# Tuning a minibinder against a Chitinophagaceae helix-turn-helix protein

The target is a helix-turn-helix domain-containing protein from Chitinophagaceae.

Target sequence: MVAADNIVVDFKEAFYGFMHAAVDDARLGPLHISLYAAILHFYSAQEEQGPLSVFGKHLMQYAKISSNNTYHRVIQELHRYGYIHYLPSYNPVLGSLVYLLKIQHT

Starting binder sequence: DEDDEEDDALLEDLEAALEDPDALELFDSEGFRRRVIAQGSVIAGIARQFFAIAKRLDPEERRVLRRFLRRLRERRRAQ

Modelled complex:
Amino acid sequence: MVAADNIVVDFKEAFYGFMHAAVDDARLGPLHISLYAAILHFYSAQEEQGPLSVFGKHLMQYAKISSNNTYHRVIQELHRYGYIHYLPSYNPVLGSLVYLLKIQHT
Amino acid sequence: DEDDEEDDALLEDLEAALEDPDALELFDSEGFRRRVIAQGSVIAGIARQFFAIAKRLDPEERRVLRRFLRRLRERRRAQ
């Protein structure tokens, strides 16, 4: 579980962190940018506070990612690079959990 | 390449719309959406997504987004 100090709950703080970190991050391509923007969209639409609870197919549709393999690679890369903490769900009736993180600048 | 040119044009038009509140107010959102759909690229989708986010931003936050879009266009042109 990620420490509470590293989790961002404010939409604008997450937006700022991403804009500042991602602009010079050569590891991120258009699909990473599209998927993170989709995460922000669903996060802002969510009524409850806390991590985003979402089905992967909804993120894929919004981010224009048609391949399950590509989606899983891109979201795992966002997790590995420190933009999100991703907890996949293996239960088909439950959504995955996505925490937005404070992004460390290098 | 014509596809890369329209992608850049979409990003540039959004960047210009973010220069001040009056520019965003006058922005042709319906025409923009039609261009995004016709283009169908990941870049066009990004432009549409950030346009939706920009409506929720204050002027300072829009300046940060505008800078990001300019840097994204610059990275694309540097190949």

Every structure and binding outcome here is predicted by computer, and none has been measured.

## Step 1: Ile43Leu

What happens when Ile43, in the binder's fourth helix, becomes its isomer leucine?

Result: The variant is predicted to bind worse. Ile43 rests against the target's Pro30, while leucine finds no lasting partner, and the binder's Phe68 also loses touch with target Ala22. Leucine branches one carbon farther from the backbone, so shape probably matters here. The starting sequence remains the working design.

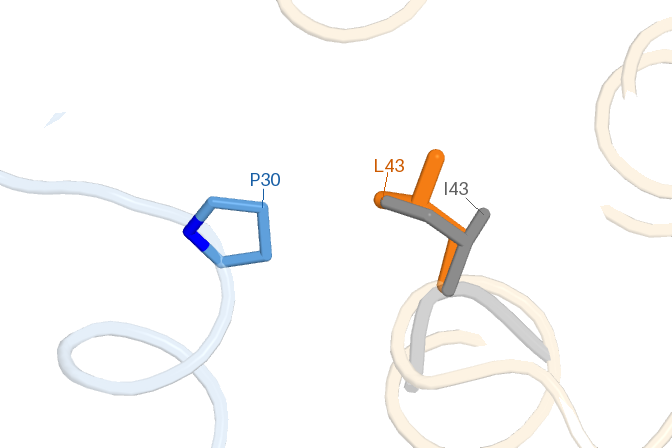
Ile43Leu near target Pro30, with the old side chain in gray, the new one in orange and the target in blue. Dashes in these pictures mark polar contacts in a single prediction; the discussion ignores those that don't recur across predictions.

## Step 2: Leu65Ala

How does the binder respond when Leu65, in its fifth helix, is shortened to alanine?

Result: This mutation is expected to reduce affinity sharply. Leu65 lies against the target's Phe15, and with alanine the binder can no longer be placed reliably on the target. A lone methyl group is probably too short to reach that aromatic ring, so leucine stays.

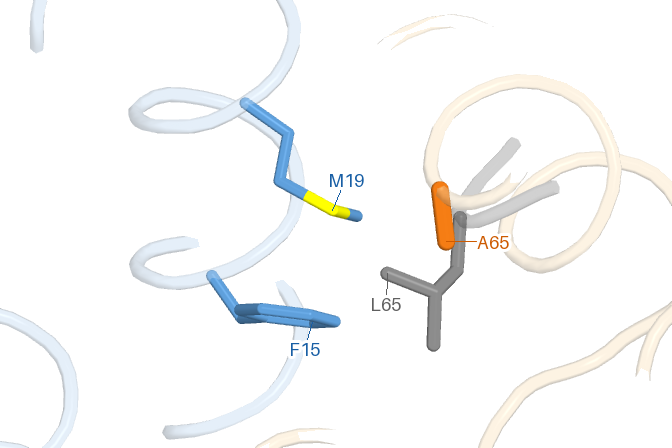
Leu65Ala beside target Phe15 and Met19.

## Step 3: Arg75Tyr

What does tyrosine do in place of Arg75, late in the binder's fifth helix?

Result: Predicted binding is far worse. Arg75 donates hydrogen bonds to the target backbone at Ala22, Val23 and Leu28, where a helix gives way to a loop. The tyrosine variant has no dependable bound arrangement, perhaps because a stiff ring with one hydroxyl cannot engage backbone carbonyls as arginine's guanidinium group does. Arginine is retained.

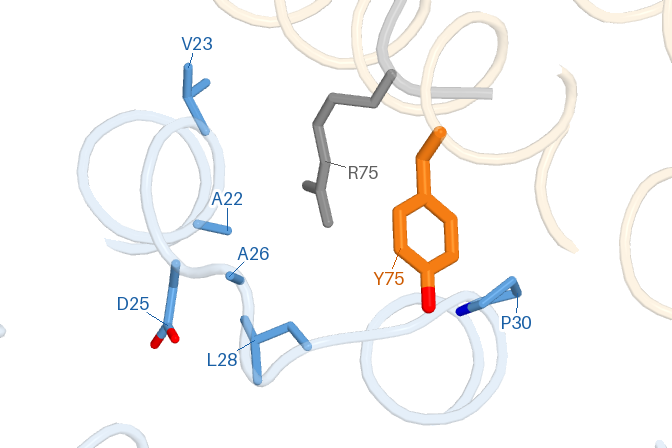
Arg75Tyr with target Ala22, Val23, Asp25, Ala26, Leu28 and Pro30.

## Step 4: Gly45Ala

What comes of adding a methyl group at Gly45, in the binder's fourth helix?

Result: The alanine variant is predicted to bind better. Glycine has no consistent contact with the target, whereas alanine meets Lys64 in a target loop. Alanine also favors a helical backbone more than glycine does, so the gain may reflect a steadier helix as well as the added packing. Gly45Ala enters the working design.

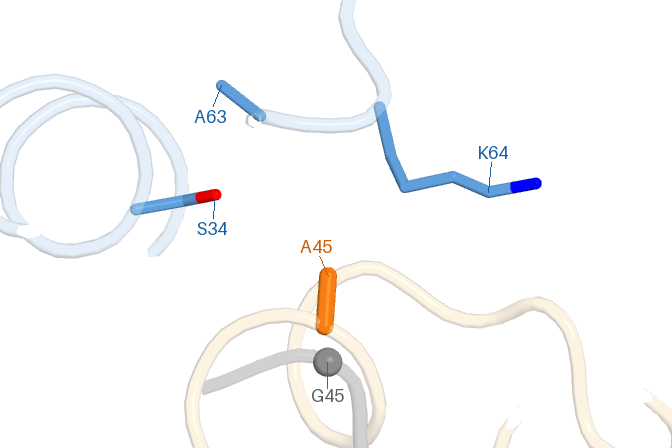
Gly45Ala near target Ser34, Ala63 and Lys64.

## Step 5: Ile46Gly

What if the next binder residue, Ile46, becomes glycine?

Result: A large drop in affinity is expected. Ile46 covers Pro30, Ile33 and Ser34 along a target helix, and without it the prediction settles on no convincing complex. Glycine likely leaves this largely nonpolar patch uncovered and may loosen the binder's helix too. The mutation is dropped.

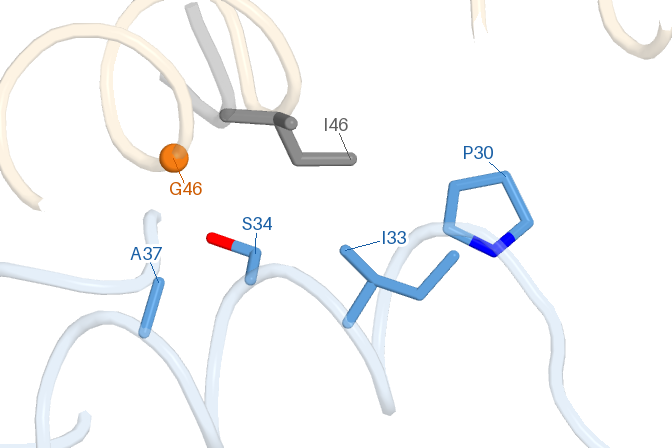
Ile46Gly opposite target Pro30, Ile33, Ser34 and Ala37.

## Step 6: Ile46Lys

How does lysine fare at the same binder position?

Result: It is predicted to bind much worse than the working design. Isoleucine's fit against target Pro30, Ile33 and Ser34 gives way to a complex too uncertain to interpret. Lysine has plenty of hydrocarbon, but it lacks a branch, and its charged tip is probably costly to bury here. Ile46 stays.

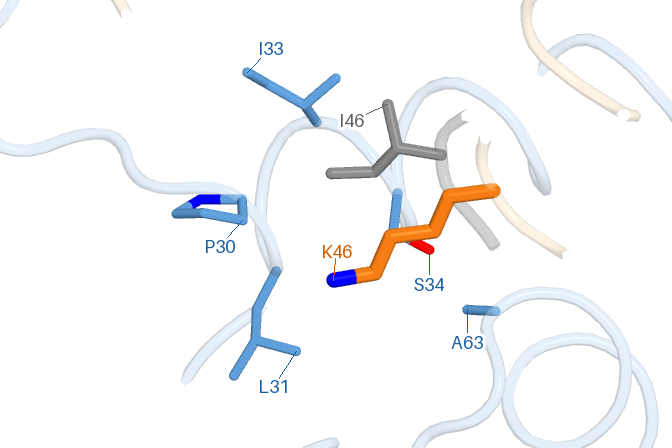
Ile46Lys with target Pro30, Leu31, Ile33, Ser34 and Ala63.

## Step 7: Val42Arg

What is the effect of arginine at Val42, early in the binder's fourth helix?

Result: Predicted affinity is about the same. Arginine keeps valine's contacts with target Pro30 and Leu31, and adds hydrogen bonds to Ser34 and the backbone of Ala63 and Lys64. Elsewhere, binder Asp58 gains a salt bridge to target Lys12, binder Leu65 trades target Phe15 for Met19, and binder Ile53 leaves target Phe11 and Phe15. The gains and losses may cancel, and valine remains.

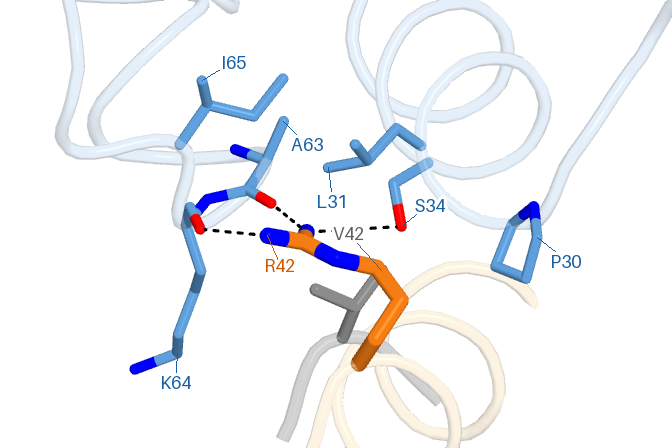
Val42Arg among target Pro30, Leu31, Ser34, Ala63, Lys64 and Ile65.

## Step 8: Arg75Met

What happens when the binder's Arg75 becomes methionine, another long, flexible residue?

Result: The swap is expected to reduce affinity greatly. In the working design, Arg75 hydrogen bonds to the backbone of target Leu28, but methionine's side chain has no donor and makes no regular contact. Target Met19 also exchanges binder Phe50 for Leu65. Together with the tyrosine result, this suggests that arginine's particular hydrogen bonding matters, and Arg75 is kept.

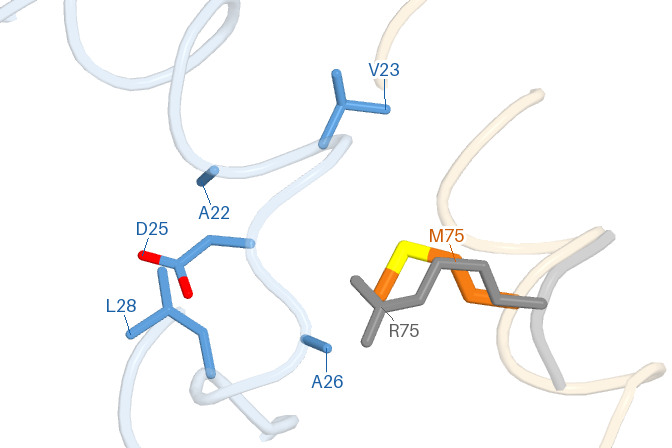
Arg75Met near target Ala22, Val23, Asp25, Ala26 and Leu28.

## Step 9: Arg48Lys

How does lysine compare with Arg48 in the binder's fourth helix?

Result: The two are predicted to bind about equally well. Arg48 leans on target Tyr62 and hydrogen bonds to its backbone, while lysine holds on to neither. This interaction apparently contributes little, a reminder that hydrogen bonds in a model differ in worth. The working design is unchanged.

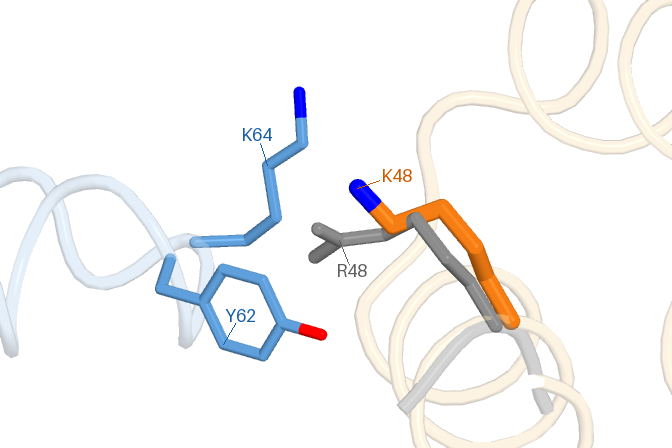
Arg48Lys alongside target Tyr62 and Lys64.

## Step 10: Gln49Leu

What follows when polar Gln49, in the middle of the same binder helix, becomes leucine?

Result: The mutation is expected to enhance affinity. Glutamine touches target Ala37 and Tyr62 and hydrogen bonds to the backbone of Ser34 and Tyr62. Leucine gives up those bonds but keeps the packing and extends it to target Ala38 and His41. Binder Ile53 also gains target His41 and binder Leu65 gains target Met19, while binder Phe50 loses target Ile33.

A site lined with methyl groups and aromatic rings plausibly prefers a hydrocarbon to an amide, which must shed water to bind. Gln49Leu joins Gly45Ala in the working design.

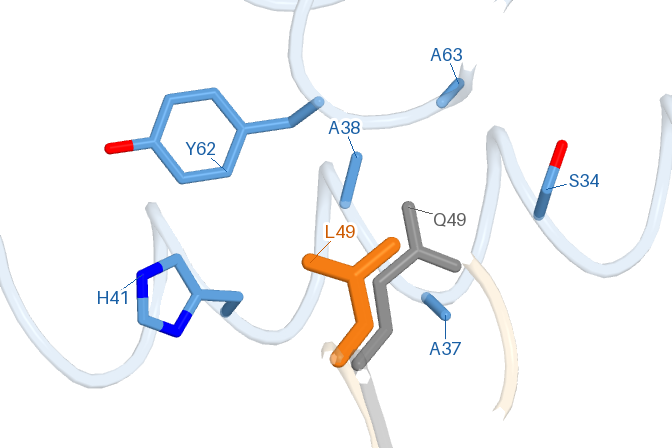
Gln49Leu with target Ser34, Ala37, Ala38, His41, Tyr62 and Ala63.

## Step 11: Phe50Tyr

What does a hydroxyl do when added to Phe50, in the binder's fourth helix?

Result: The tyrosine variant is predicted to bind far worse. It keeps phenylalanine's contacts with target Met19 and Ala37 and even adds Ile33, though binder Ile53 loses target His41. These contacts hardly explain so large a setback. One possibility is that the hydroxyl is buried without a hydrogen bond partner. Phenylalanine stays.

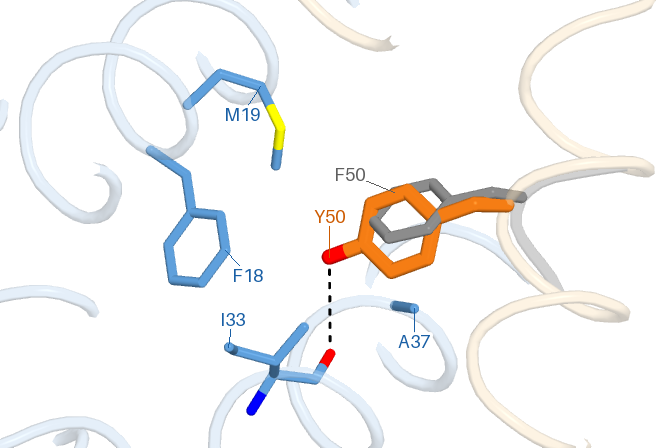
Phe50Tyr beside target Phe18, Met19, Ile33 and Ala37.

## Step 12: Arg56Tyr

What if Arg56, at the end of the binder's fourth helix, becomes tyrosine?

Result: Affinity is expected to fall steeply. Arginine lies against target Ser44 and hydrogen bonds to its backbone. Tyrosine loses that bond but still touches Ser44, reaches target Phe11 and bonds to target Lys12 through its own backbone.

Binder Phe50 and Leu57 pick up target Phe15 and Lys12, respectively, but binder Ile43 and Ile46 come off target Pro30, and binder Ile53 off target His41. Accommodating the ring may disturb packing along the whole helix. Arg56 is retained.

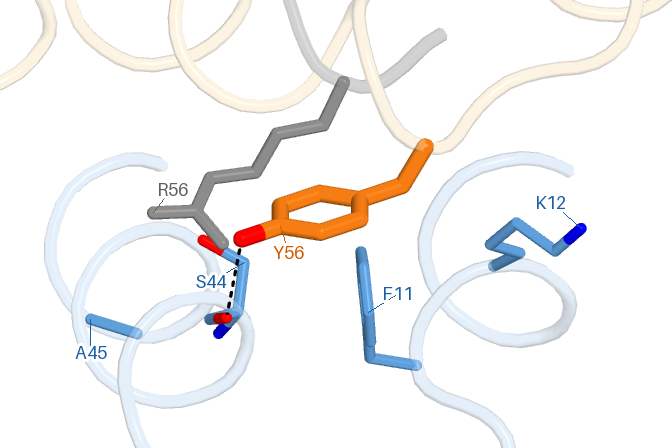
Arg56Tyr near target Phe11, Lys12, Ser44 and Ala45.

## Step 13: Ile37Glu

How does a negatively charged glutamate fare at Ile37, in the binder's third helix?

Result: No real change in affinity is predicted. Neither side chain stays in contact with the target, which is probably why such different chemistry is tolerated. The mutation is not carried forward.

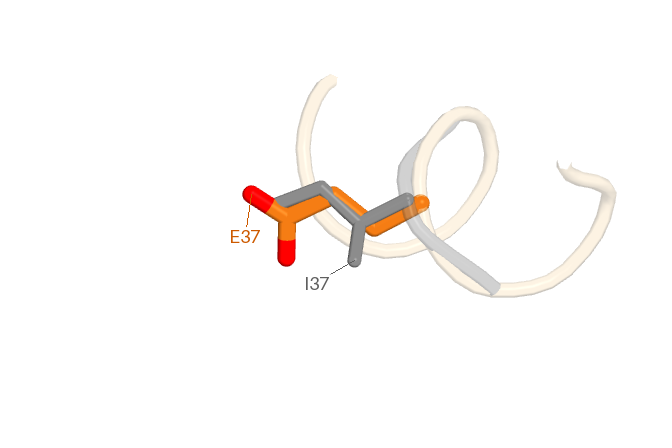
Ile37Glu, with no target residue near enough to draw.

## Step 14: Ala38Arg

What about a positively charged arginine at the neighboring binder residue, Ala38?

Result: Modelled binding holds level. Alanine does not engage the target, and neither does arginine despite its longer reach, so this position seems to lie outside the interface. Alanine remains.

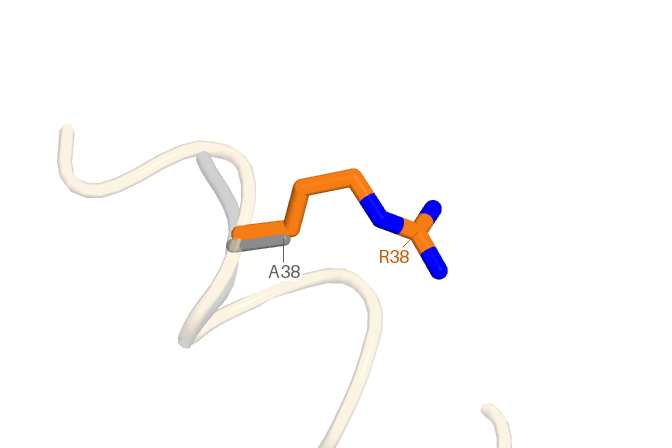
Ala38Arg, with no target residue close enough to appear.

## Step 15: Phe50Val

What happens when the binder's Phe50 becomes valine, which is smaller but still nonpolar?

Result: The variant is predicted to bind much worse. Phenylalanine spans target Met19 and Ala37, whereas valine reaches only Met19, and the binder shifts position. Its Ile37 now meets target Lys64 and its Ala45 meets target Pro30 and Ile33, while its Val42 leaves target Leu31 and its Ile43 and Ile46 leave Pro30. Taken with the tyrosine result, this suggests a site that wants both bulk and a nonpolar tip. Phe50 is kept.

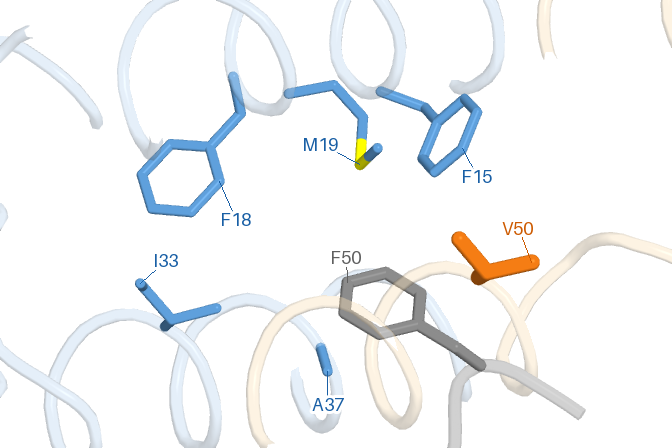
Phe50Val with target Phe15, Phe18, Met19, Ile33 and Ala37.

## Step 16: Ile46Val

What comes of shortening the binder's Ile46 by one carbon, to valine?

Result: Expected affinity is essentially unchanged. Valine still sits on target Ile33 and Ser34, although both it and binder Ile43 are now out of touch with target Pro30. It shares isoleucine's nonpolar, beta-branched shape, which seems to be enough. The working design keeps isoleucine.

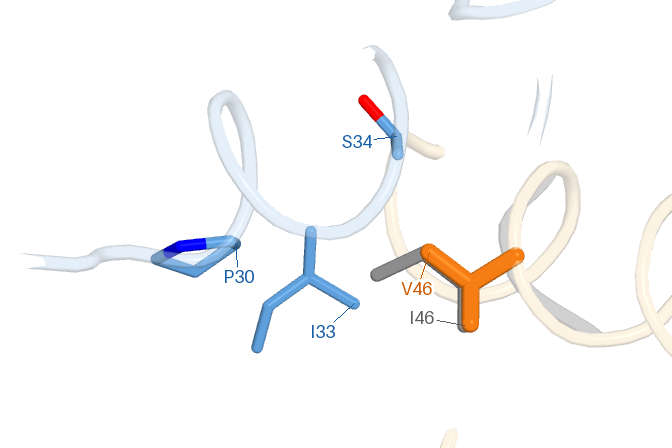
Ile46Val opposite target Pro30, Ile33 and Ser34.

## Step 17: Glu61Asp

How does the shorter aspartate compare with Glu61, in the binder's fifth helix?

Result: It is predicted to bind about as well. Both acids nestle against target Lys12 and Tyr16 and form a salt bridge with Lys12. Aspartate adds a hydrogen bond to Tyr16, and binder Val64 gains target Phe15, without evident benefit. The shared charge may matter more than length. Glutamate stays.

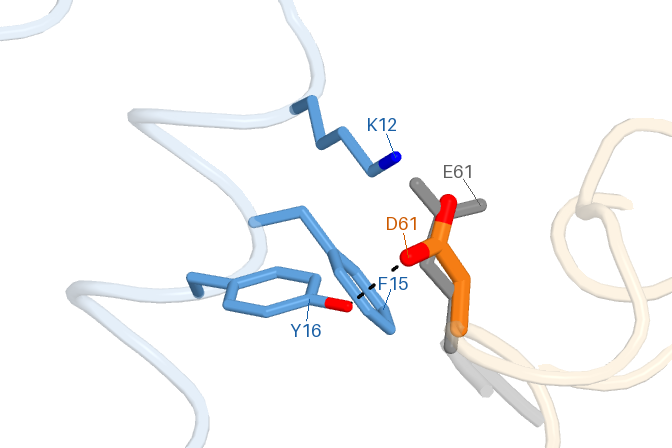
Glu61Asp beside target Lys12, Phe15 and Tyr16.

## Step 18: Ala45Ile

What does a larger nonpolar residue, isoleucine, do at the binder's Ala45?

Result: It is expected to reduce affinity severely. Alanine only grazes target Tyr62, Ala63 and Lys64, and the isoleucine variant yields no trustworthy complex. The gap probably has room for a methyl group but not a branched side chain, so Ala45 remains.

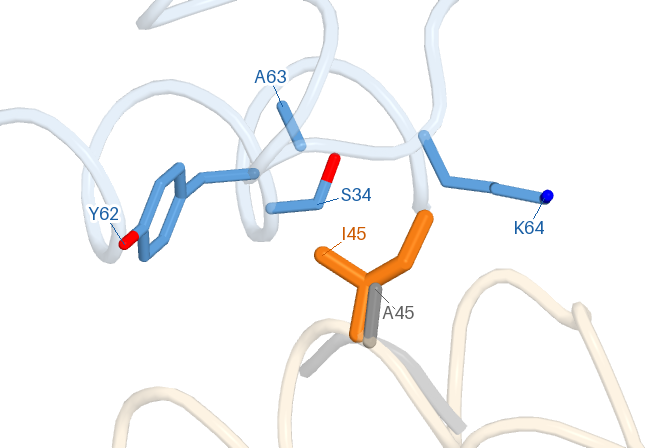
Ala45Ile, overlaid on the working design's pose, near target Ser34, Tyr62, Ala63 and Lys64.

## Step 19: Ile46Phe

How does aromatic phenylalanine fare in place of the binder's Ile46?

Result: Far worse binding is predicted. Isoleucine fits against target Pro30, Ile33 and Ser34, but with phenylalanine the binder's placement becomes uncertain. Since valine is tolerated and glycine and lysine are not, the site seems to need a nonpolar side chain of moderate size. Isoleucine is retained.

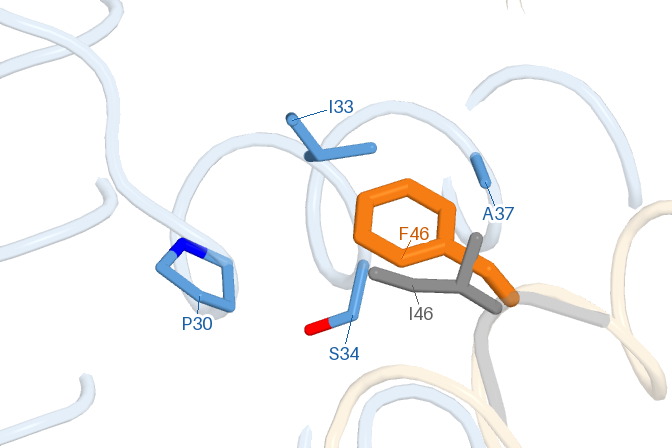
Ile46Phe, overlaid on the working design's pose, with target Pro30, Ile33, Ser34 and Ala37.

## The final design: Gly45Ala and Gln49Leu

The best design carries Gly45Ala and Gln49Leu. It is predicted to bind far better than the starting binder, and its interface is modelled with confidence.

Final binder sequence: DEDDEEDDALLEDLEAALEDPDALELFDSEGFRRRVIAQGSVIAAIARLFFAIAKRLDPEERRVLRRFLRRLRERRRAQ

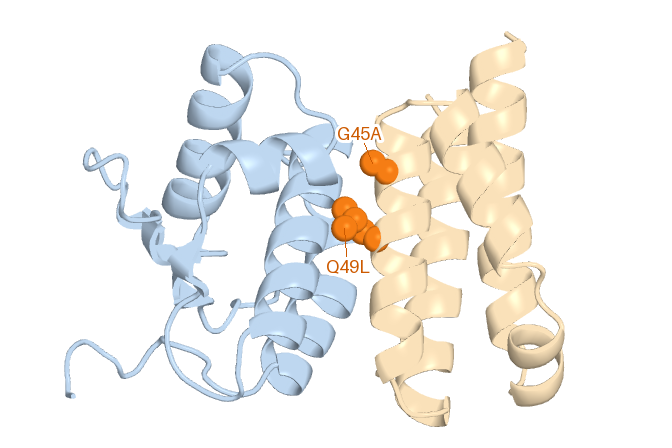
The final complex, with the target in pale blue, the binder in pale orange and the Gly45Ala and Gln49Leu side chains as orange spheres.

## What this target wants from a binder

The predictions favor a closely fitted nonpolar face on the binder's fourth helix. That means alanine at 45, isoleucine or valine at 46 against target Ile33 and Ser34, leucine at 49 among target Ala37, Ala38, His41 and Tyr62, and phenylalanine at 50 across target Met19 and Ala37. Isoleucine is preferred to leucine at 43. From the fifth helix, binder Leu65 covers target Phe15 and Met19, alongside binder Val64 and Phe68, which are untested.

At the edges, the predictions favor arginine at binder positions 56 and 75, hydrogen bonding to the target backbone at Ser44 and at Val23 and Leu28, respectively. Either acid at binder position 61 pairs with target Lys12, and positions 37, 38, 42 and 48 tolerate the mutations tried.

The changes to avoid, by these predictions, are stripping bulk from binder positions 50 and 65, putting glycine at 46, crowding 45 or 46, bringing polar groups into 46 or 50, and trading the edge arginines for tyrosine or, at 75, methionine.